# Nanobody substitutions against a Nocardia acyl carrier protein

The target was an acyl carrier protein from Nocardia tengchongensis, and the binder was a 120-residue nanobody (VHH).

Target sequence: MIVLRDGLRDELAKVLGCPAAEVDDTATFEDLGIDSVFGVMFIQSVNRRYGLKEPLDLTERCRDLDELDRYLATRIPEASR

Starting nanobody: DVQLVESGGGLVQAGGSLGLSCAASGTLIKDNRMGWYRQAPGKQREMVATSSKGGNTNYADSAKGRFTISRDNAKNTVYLQMNSLKPEDTAVYYCNYMAVDSNYRLYEYWGQGTQVTVSS

Computed backbone of the complex, before any changes:
């Protein structure tokens, strides 16, 4: 089940400086040019948006938005979904 | 310790071009993500262009096709070439440096900015 995809895409788009509609959901973070700096910025924004404290290296552990969404689905309290 | 000094701003007519420079000291640009941001009066600061240490570049939609970020590692300087300038590009342009340490803490350093004014 895809739980957070629209919100994750929105935050990634902000980091990349583009409209959310232009984010390629099938691309890996590496293909999108996400380095450690952008990865930390992205996960910080995700943590803020959803009230999470996930590790800031999470884009190095999840290859793309699909993997990140599935990972976070196991971490988010039901009330925050 | 880290200093970033922007230069090259000024007054230019719409449709014109302008090249900005950012000289860095206290760090090597080759090891860091470098970027250009801008802030127009009454607006929030926004990203214009960034360049990762690996050479990947990102541009805001408003800059794509008109602006080019580049680096000269030997001069420790990052550039922003701005073509086809519009009055909407009028802003203070800031150079920045971003890095992440081994604990994934984000460090940001900013220059003082250089004014770009585009007249119609």
């Amino acid at each position: 089940m895809i739980v957070l995809r629209d919100g994750l895409r929105d935050e990634l788009a902000k980091v990349l400086g583009c409209p959310a509609a232009e984010v390629d959901d099938t691309a890996t973070f590496e293909d999108l040019g996400i380095d450690s700096v952008f990865g930390v910025m992205f996960i910080q924004s995700v943590n803020r948006r959803y009230g999470l404290k996930e590790p800031l290296d999470l884009t190095e552990r999840c290859r793309d938005l699909d993997e990140l969404d599935r990972y976070l689905a196991t971490r988010i309290p039901e009330a925050s979904r | 310790d880290v200093q970033l000094v922007e230069s090259g701003g000024g007054l230019v007519q719409a449709g014109g071009s302008l090249g900005l420079s950012c000289a860095a000291s206290g760090t090597l640009i080759k090891d860091n993500r470098m970027g250009w941001y801008r802030q127009a009066p009454g607006k929030q600061r926004e990203m214009v262009a960034t360049s990762s240490k690996g050479g990947n570049t990102n541009y805001a939609d408003s800059a794509k096709g008109r602006f080019t970020i580049s680096r000269d590692n030997a001069k420790n300087t990052v550039y922003l070439q701005m073509n086809s300038l519009k009055p909407e590009d009028t802003a203070v342009y800031y150079c920045n440096y971003m890095a992440v340490d081994s604990n994934y803490r984000l460090y940001e350093y900013w220059g003082q900015g250089t004014q770009v004014t585009v007249s119609s």

The site centered on a target helix bearing Val37, Phe38, Val40 and Met41, with Gly33 and Asp35 in the preceding loop and Leu16, Leu56 and Asp57 on the flanks. Numbering is sequential along each chain, not by an antibody scheme.

All structures and binding effects here were predicted by computation, not measured. Each step modified the template, meaning the best design up to that point.

## T50S/N58I/L106Y

With T50S/N58I/L106Y, binding was expected to decrease relative to the template. In CDR2, Ser50 kept contact with target Phe38, and Ile58 added target Leu16 and Gly33. In CDR3, Tyr106 rested on target Val40, which leucine had only grazed. Binder Asn56 lost target Gly33, but the contacts did not clearly explain the decline.

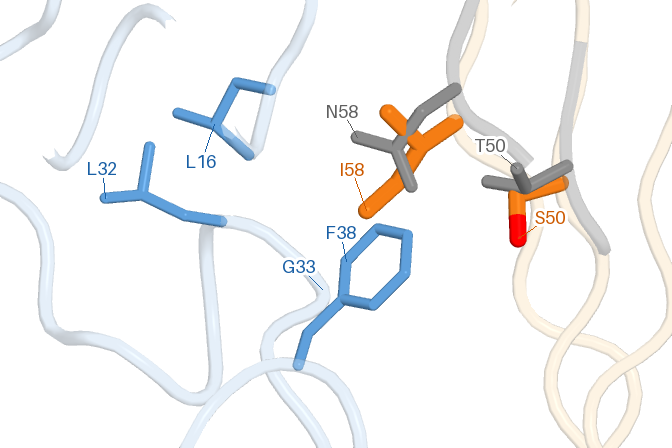
N58I and T50S near target Leu16, Gly33 and Phe38, with old side chains gray, new ones orange and target residues blue. Here and below, any dashes link polar atoms that lie close in one sampled model; a bond that most other predictions lack is treated as absent in the text.

## N58V/Y104L

Introduced into the template, N58V/Y104L produced a predicted loss in binding. Val58 touched target Leu16 instead of Phe38. In CDR3, Leu104 reached target Leu56 and kept Asp57, but gave up the tyrosine's contact with Val40 and hydrogen bond to Glu60. Those losses may have outweighed the new contacts.

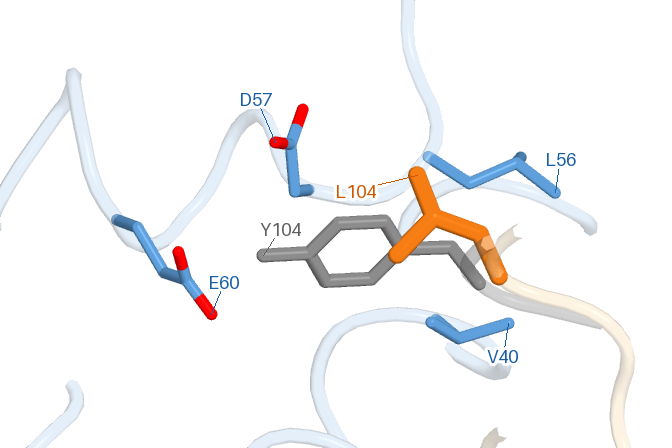
Y104L beside target Val40, Leu56, Asp57 and Glu60.

## R33E/N56D

For this binder, R33E/N56D was predicted to hinder binding severely, and no reliable complex emerged. Arg33 in CDR1 had formed a salt bridge with target Asp35, hydrogen-bonded to the Gly33 backbone and lain against Val37 and Phe38. Binder Asn56 had also touched Gly33. Placing carboxylates near Asp35 plausibly turned attraction into repulsion.

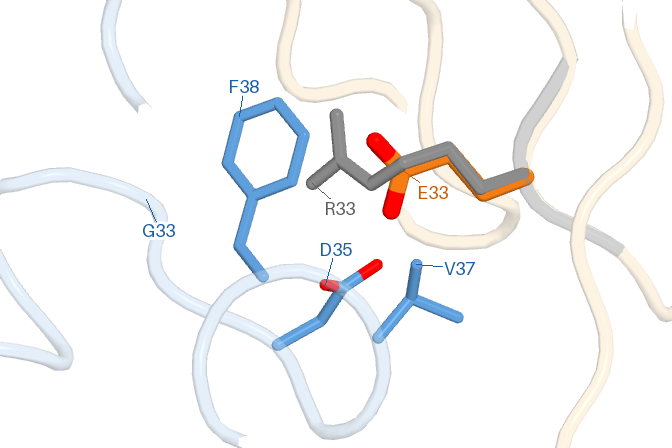
R33E laid onto the earlier pose, near target Gly33, Asp35, Val37 and Phe38.

## I29L/N56Q/N103R

Binding was expected to increase with I29L/N56Q/N103R, which became the template. The longer Gln56 added a hydrogen bond to the backbone of target Gly33, while binder positions 29 and 103 made no lasting contact before or after. That bond may have helped, though it was not tested alone, and binder Thr50 lost target Phe38.

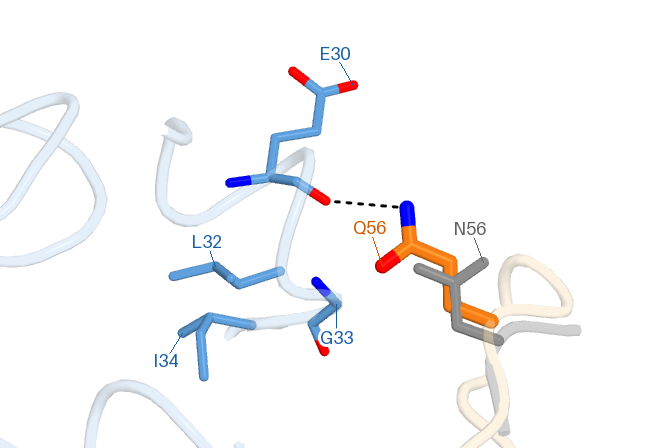
N56Q beside target Leu32, Gly33 and Ile34.

## D31W/A99Y/V100N

D31W/A99Y/V100N produced a large predicted loss in binding and left the pose uncertain. Binder Asp31 had touched target Ser36, Ala99 had brushed Val37, and Val100 had covered Val37 and Val40. The new aromatic rings may have crowded the helix, and polar asparagine seemed a poor partner for its valines.

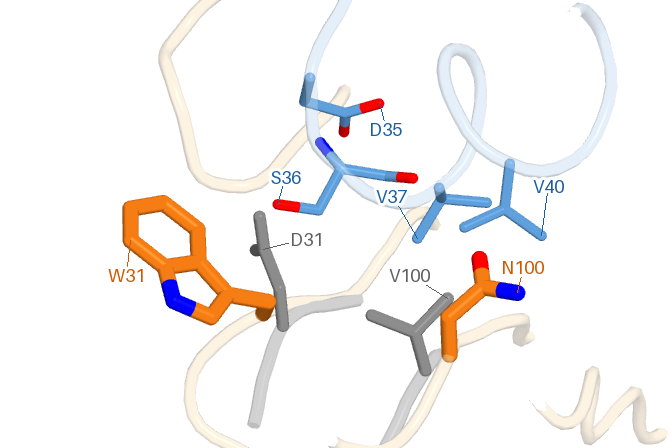
V100N and D31W laid onto the earlier pose, near target Ser36, Val37 and Val40.

## S52Q/N58K/L106S

S52Q/N58K/L106S was computed to hinder binding greatly, with no dependable placement. Binder Ser52 had sat at the edge of target Asp35, Asn58 against Phe38 and Leu106 against Met41. A charge beside the phenyl ring, or lost hydrophobic cover for the methionine, could have contributed.

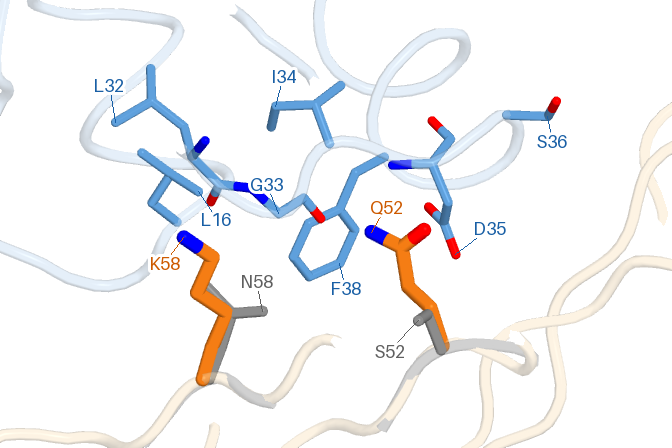
N58K and S52Q laid onto the earlier pose, near target Leu16, Asp35 and Phe38.

## Q56K/V100Y

With Q56K/V100Y, binding was expected to fall sharply, and the complex could not be modelled with confidence. Lysine removed the amide that had bonded to target Gly33. Tyrosine may have been too bulky for binder Val100's place against target Val37 and Val40.

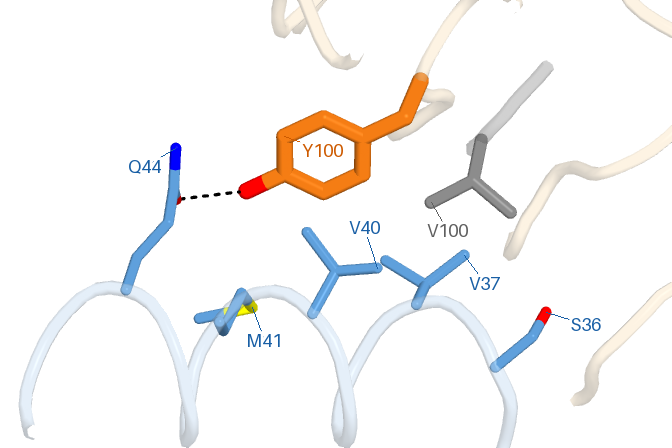
V100Y beside target Val37, Val40 and Met41.

## R33L/S52G/Q56I

R33L/S52G/Q56I brought a large predicted loss in binding and no trustworthy pose. Leu33 could not replace the arginine's salt bridge to target Asp35, nor could Ile56 replace the glutamine's hydrogen bond to Gly33. Gly52 removed a hydroxyl near Asp35. Together they probably left this polar loop without partners.

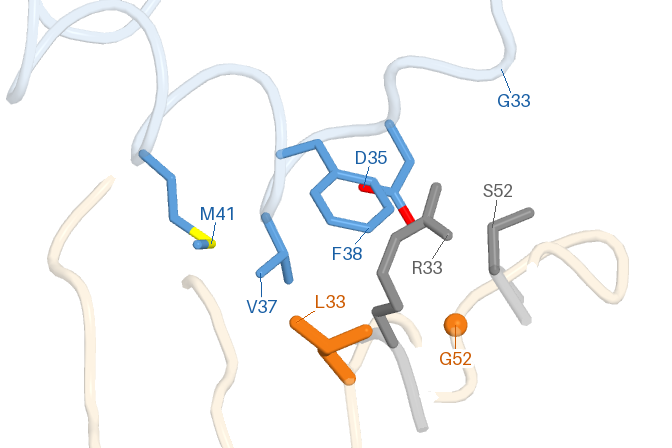
R33L and S52G near target Gly33, Asp35, Val37 and Phe38.

## M98V/Y104K

M98V/Y104K was predicted to hinder binding. The shorter Val98 in CDR3 touched target Val37 instead of Met41. Lys104 kept target Val40 and Asp57 and replaced the hydrogen bond to Glu60 with a salt bridge. Pairing those charges apparently did not offset the smaller nonpolar surface.

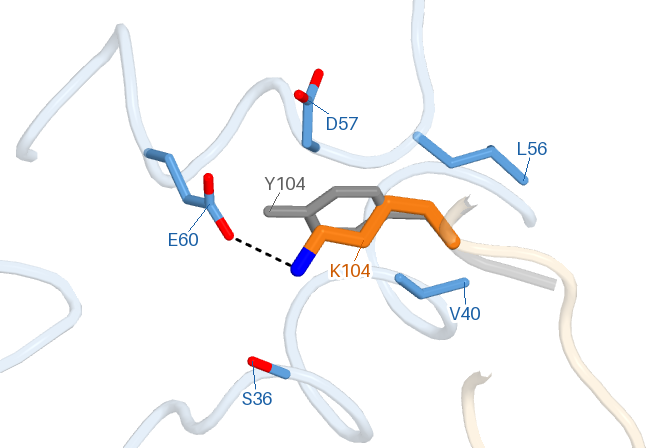
Y104K beside target Val40, Asp57 and Glu60.

## V100I/Y104S/L106F

Binding was expected to drop steeply with V100I/Y104S/L106F. Ile100 added target Ser36, and Phe106 extended from target Met41 to Val40 and Gln44. Ser104, however, lost target Asp57 and Glu60 and only skimmed Val40 and Leu56. Shrinking that side chain may have cost more than its enlarged neighbors supplied.

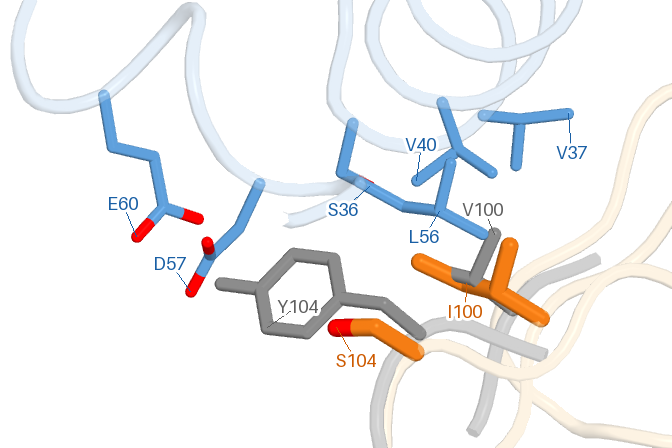
V100I and Y104S near target Ser36, Val40, Asp57 and Glu60.

## K53S/N58V/Y104L

K53S/N58V/Y104L produced a predicted gain in binding and was carried forward. Val58 reached target Leu16 and Gly33 while keeping Phe38. Leu104 gave up target Glu60 but held Val40 and Asp57 and added Leu56. Binder Met47, in the framework, gained target Leu16 and Phe38, and Thr50 regained Phe38.

N58V/Y104L had fared worse in the starting design, where it let go of contacts with Phe38 and Val40. The difference could have come from K53S, although that position had no stable target contact, or from the inherited I29L/N56Q/N103R.

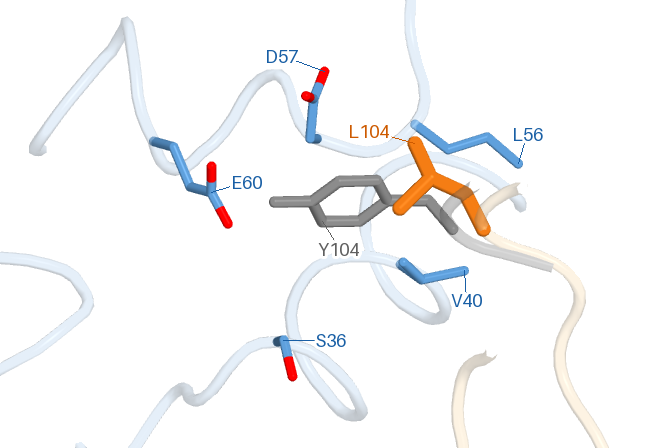
Y104L near target Ser36, Val40, Leu56, Asp57 and Glu60.

## R33S/A99P

R33S/A99P was predicted to hinder binding heavily, and the nanobody shifted. Ser33 touched only target Met41, abandoning the arginine's salt bridge and backbone hydrogen bond. Pro99 lost alanine's faint contact with target Val37. Binder Ser52 now hydrogen-bonded to target Asp35, but Met47 left Leu16 and Phe38, suggesting that Arg33 had helped fix the orientation.

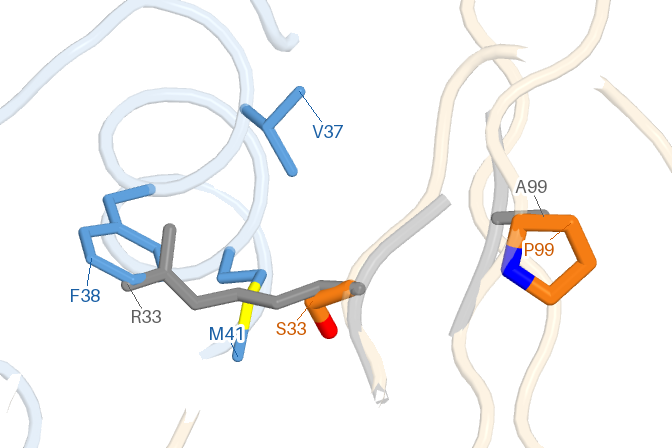
R33S and A99P near target Val37, Phe38 and Met41, with the old binder laid onto the new pose.

## Q56N/V58N/L104Y

With Q56N/V58N/L104Y, which restored three starting residues, binding was expected to decrease. Tyr104 recovered its hydrogen bond to target Glu60 but left Leu56. Asn56 lost the template glutamine's contact with target Asp35 and its backbone hydrogen bond, by then made to Ile34. Asn58 kept only target Phe38, and binder Met47 lost Leu16 and Phe38. The Glu60 bond seemed insufficient compensation.

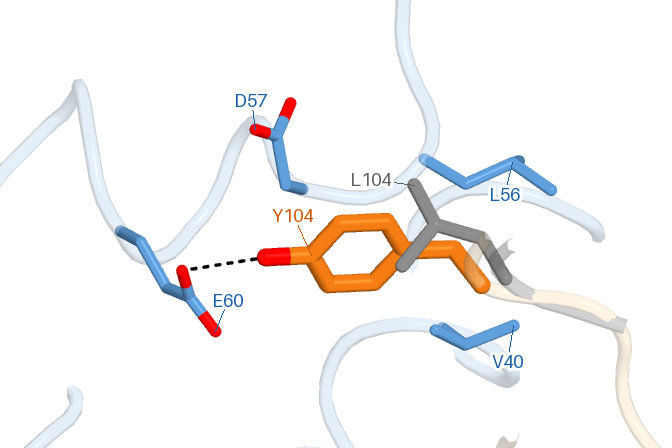
L104Y beside target Val40, Leu56, Asp57 and Glu60.

## D31N/T50R

D31N/T50R produced a large predicted loss in binding, with no credible docking. Binder Asp31 had only brushed target Ser36 and Val37, whereas Thr50 had sat against Phe38. A long, charged arginine in that nonpolar spot was the likelier cause, though it was not isolated.

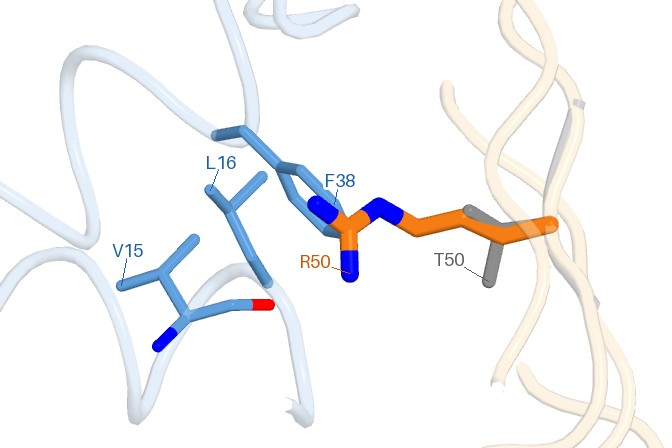
T50R laid onto the earlier pose, near target Val15, Leu16 and Phe38.

## Y59G/A99K

For this binder, Y59G/A99K was predicted to help binding, and it became the template. Position 59 in CDR2 had no persistent target contact with either residue, and Lys99 grazed target Val37 just as alanine had. The contacts did not explain the gain.

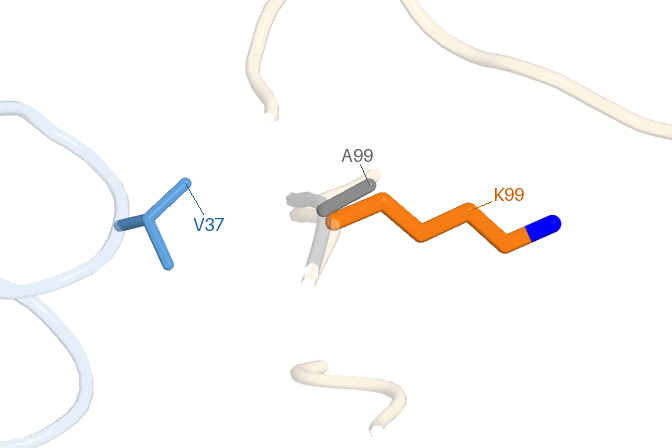
A99K beside target Val37.

## S52G/V100P/L104I

Binding was expected to decrease greatly with S52G/V100P/L104I, which gave no reliable pose. Binder Ser52 had contacted target Asp35, Val100 had met Val37 and Val40, and Leu104 had spanned Val40, Leu56 and Asp57. Proline may have distorted CDR3, with isoleucine's different branching and the missing serine side chain as other possible causes.

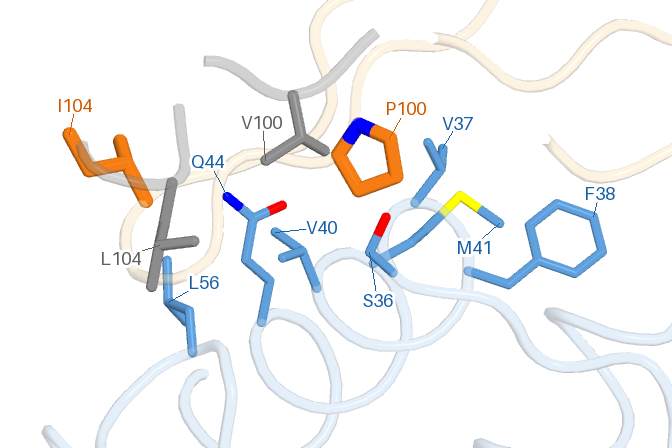
V100P and L104I laid onto the earlier pose, near target Val37, Val40 and Leu56.

## D31N/L104P/L106S

D31N/L104P/L106S caused a large predicted loss in binding and left the placement unresolved. Binder Asp31 had been marginal to the interface, but the two leucines had covered target Val40, Met41, Leu56 and Asp57. Proline and serine probably removed much of CDR3's hydrophobic contact.

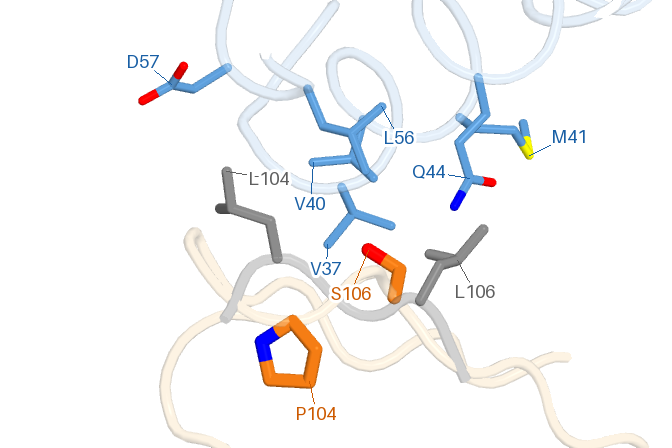
L104P and L106S laid onto the earlier pose, near target Val40, Met41 and Leu56.

## Final design

The best design combined I29L/N56Q/N103R, K53S/N58V/Y104L and Y59G/A99K. It was predicted to bind far better than the starting nanobody, with a confidently modelled interface.

Final nanobody: DVQLVESGGGLVQAGGSLGLSCAASGTLLKDNRMGWYRQAPGKQREMVATSSSGGQTVGADSAKGRFTISRDNAKNTVYLQMNSLKPEDTAVYYCNYMKVDSRLRLYEYWGQGTQVTVSS

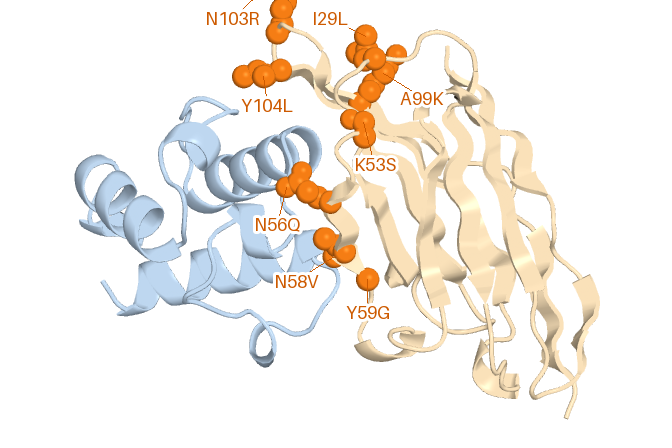
The final complex, with the target pale blue, the binder pale orange and side chains that differ from the start as orange spheres.

## What the target wants from a binder

At the target's Gly33–Asp35 loop, the predictions favored polar partners: binder Arg33 for the salt bridge and a backbone hydrogen bond, Gln56 for another backbone bond, and a small Ser52 beside Asp35.

Elsewhere they favored moderately sized, largely nonpolar side chains. Binder Met47, Thr50, Val58 and Met98 surrounded target Phe38, with Met47 and Val58 also reaching Leu16. Binder Val100, Leu104 and Leu106 covered target Val37, Val40, Met41 and Leu56. Val58 and Leu104 depended on context, improving the prediction only alongside other substitutions.

The predictions argued against replacing binder Arg33 or Val100, adding acids near target Asp35, putting long cationic residues at binder positions 50 or 58, and using serine or proline in place of CDR3's hydrophobic contacts. Every step combined substitutions, so these preferences remained inferences about individual positions.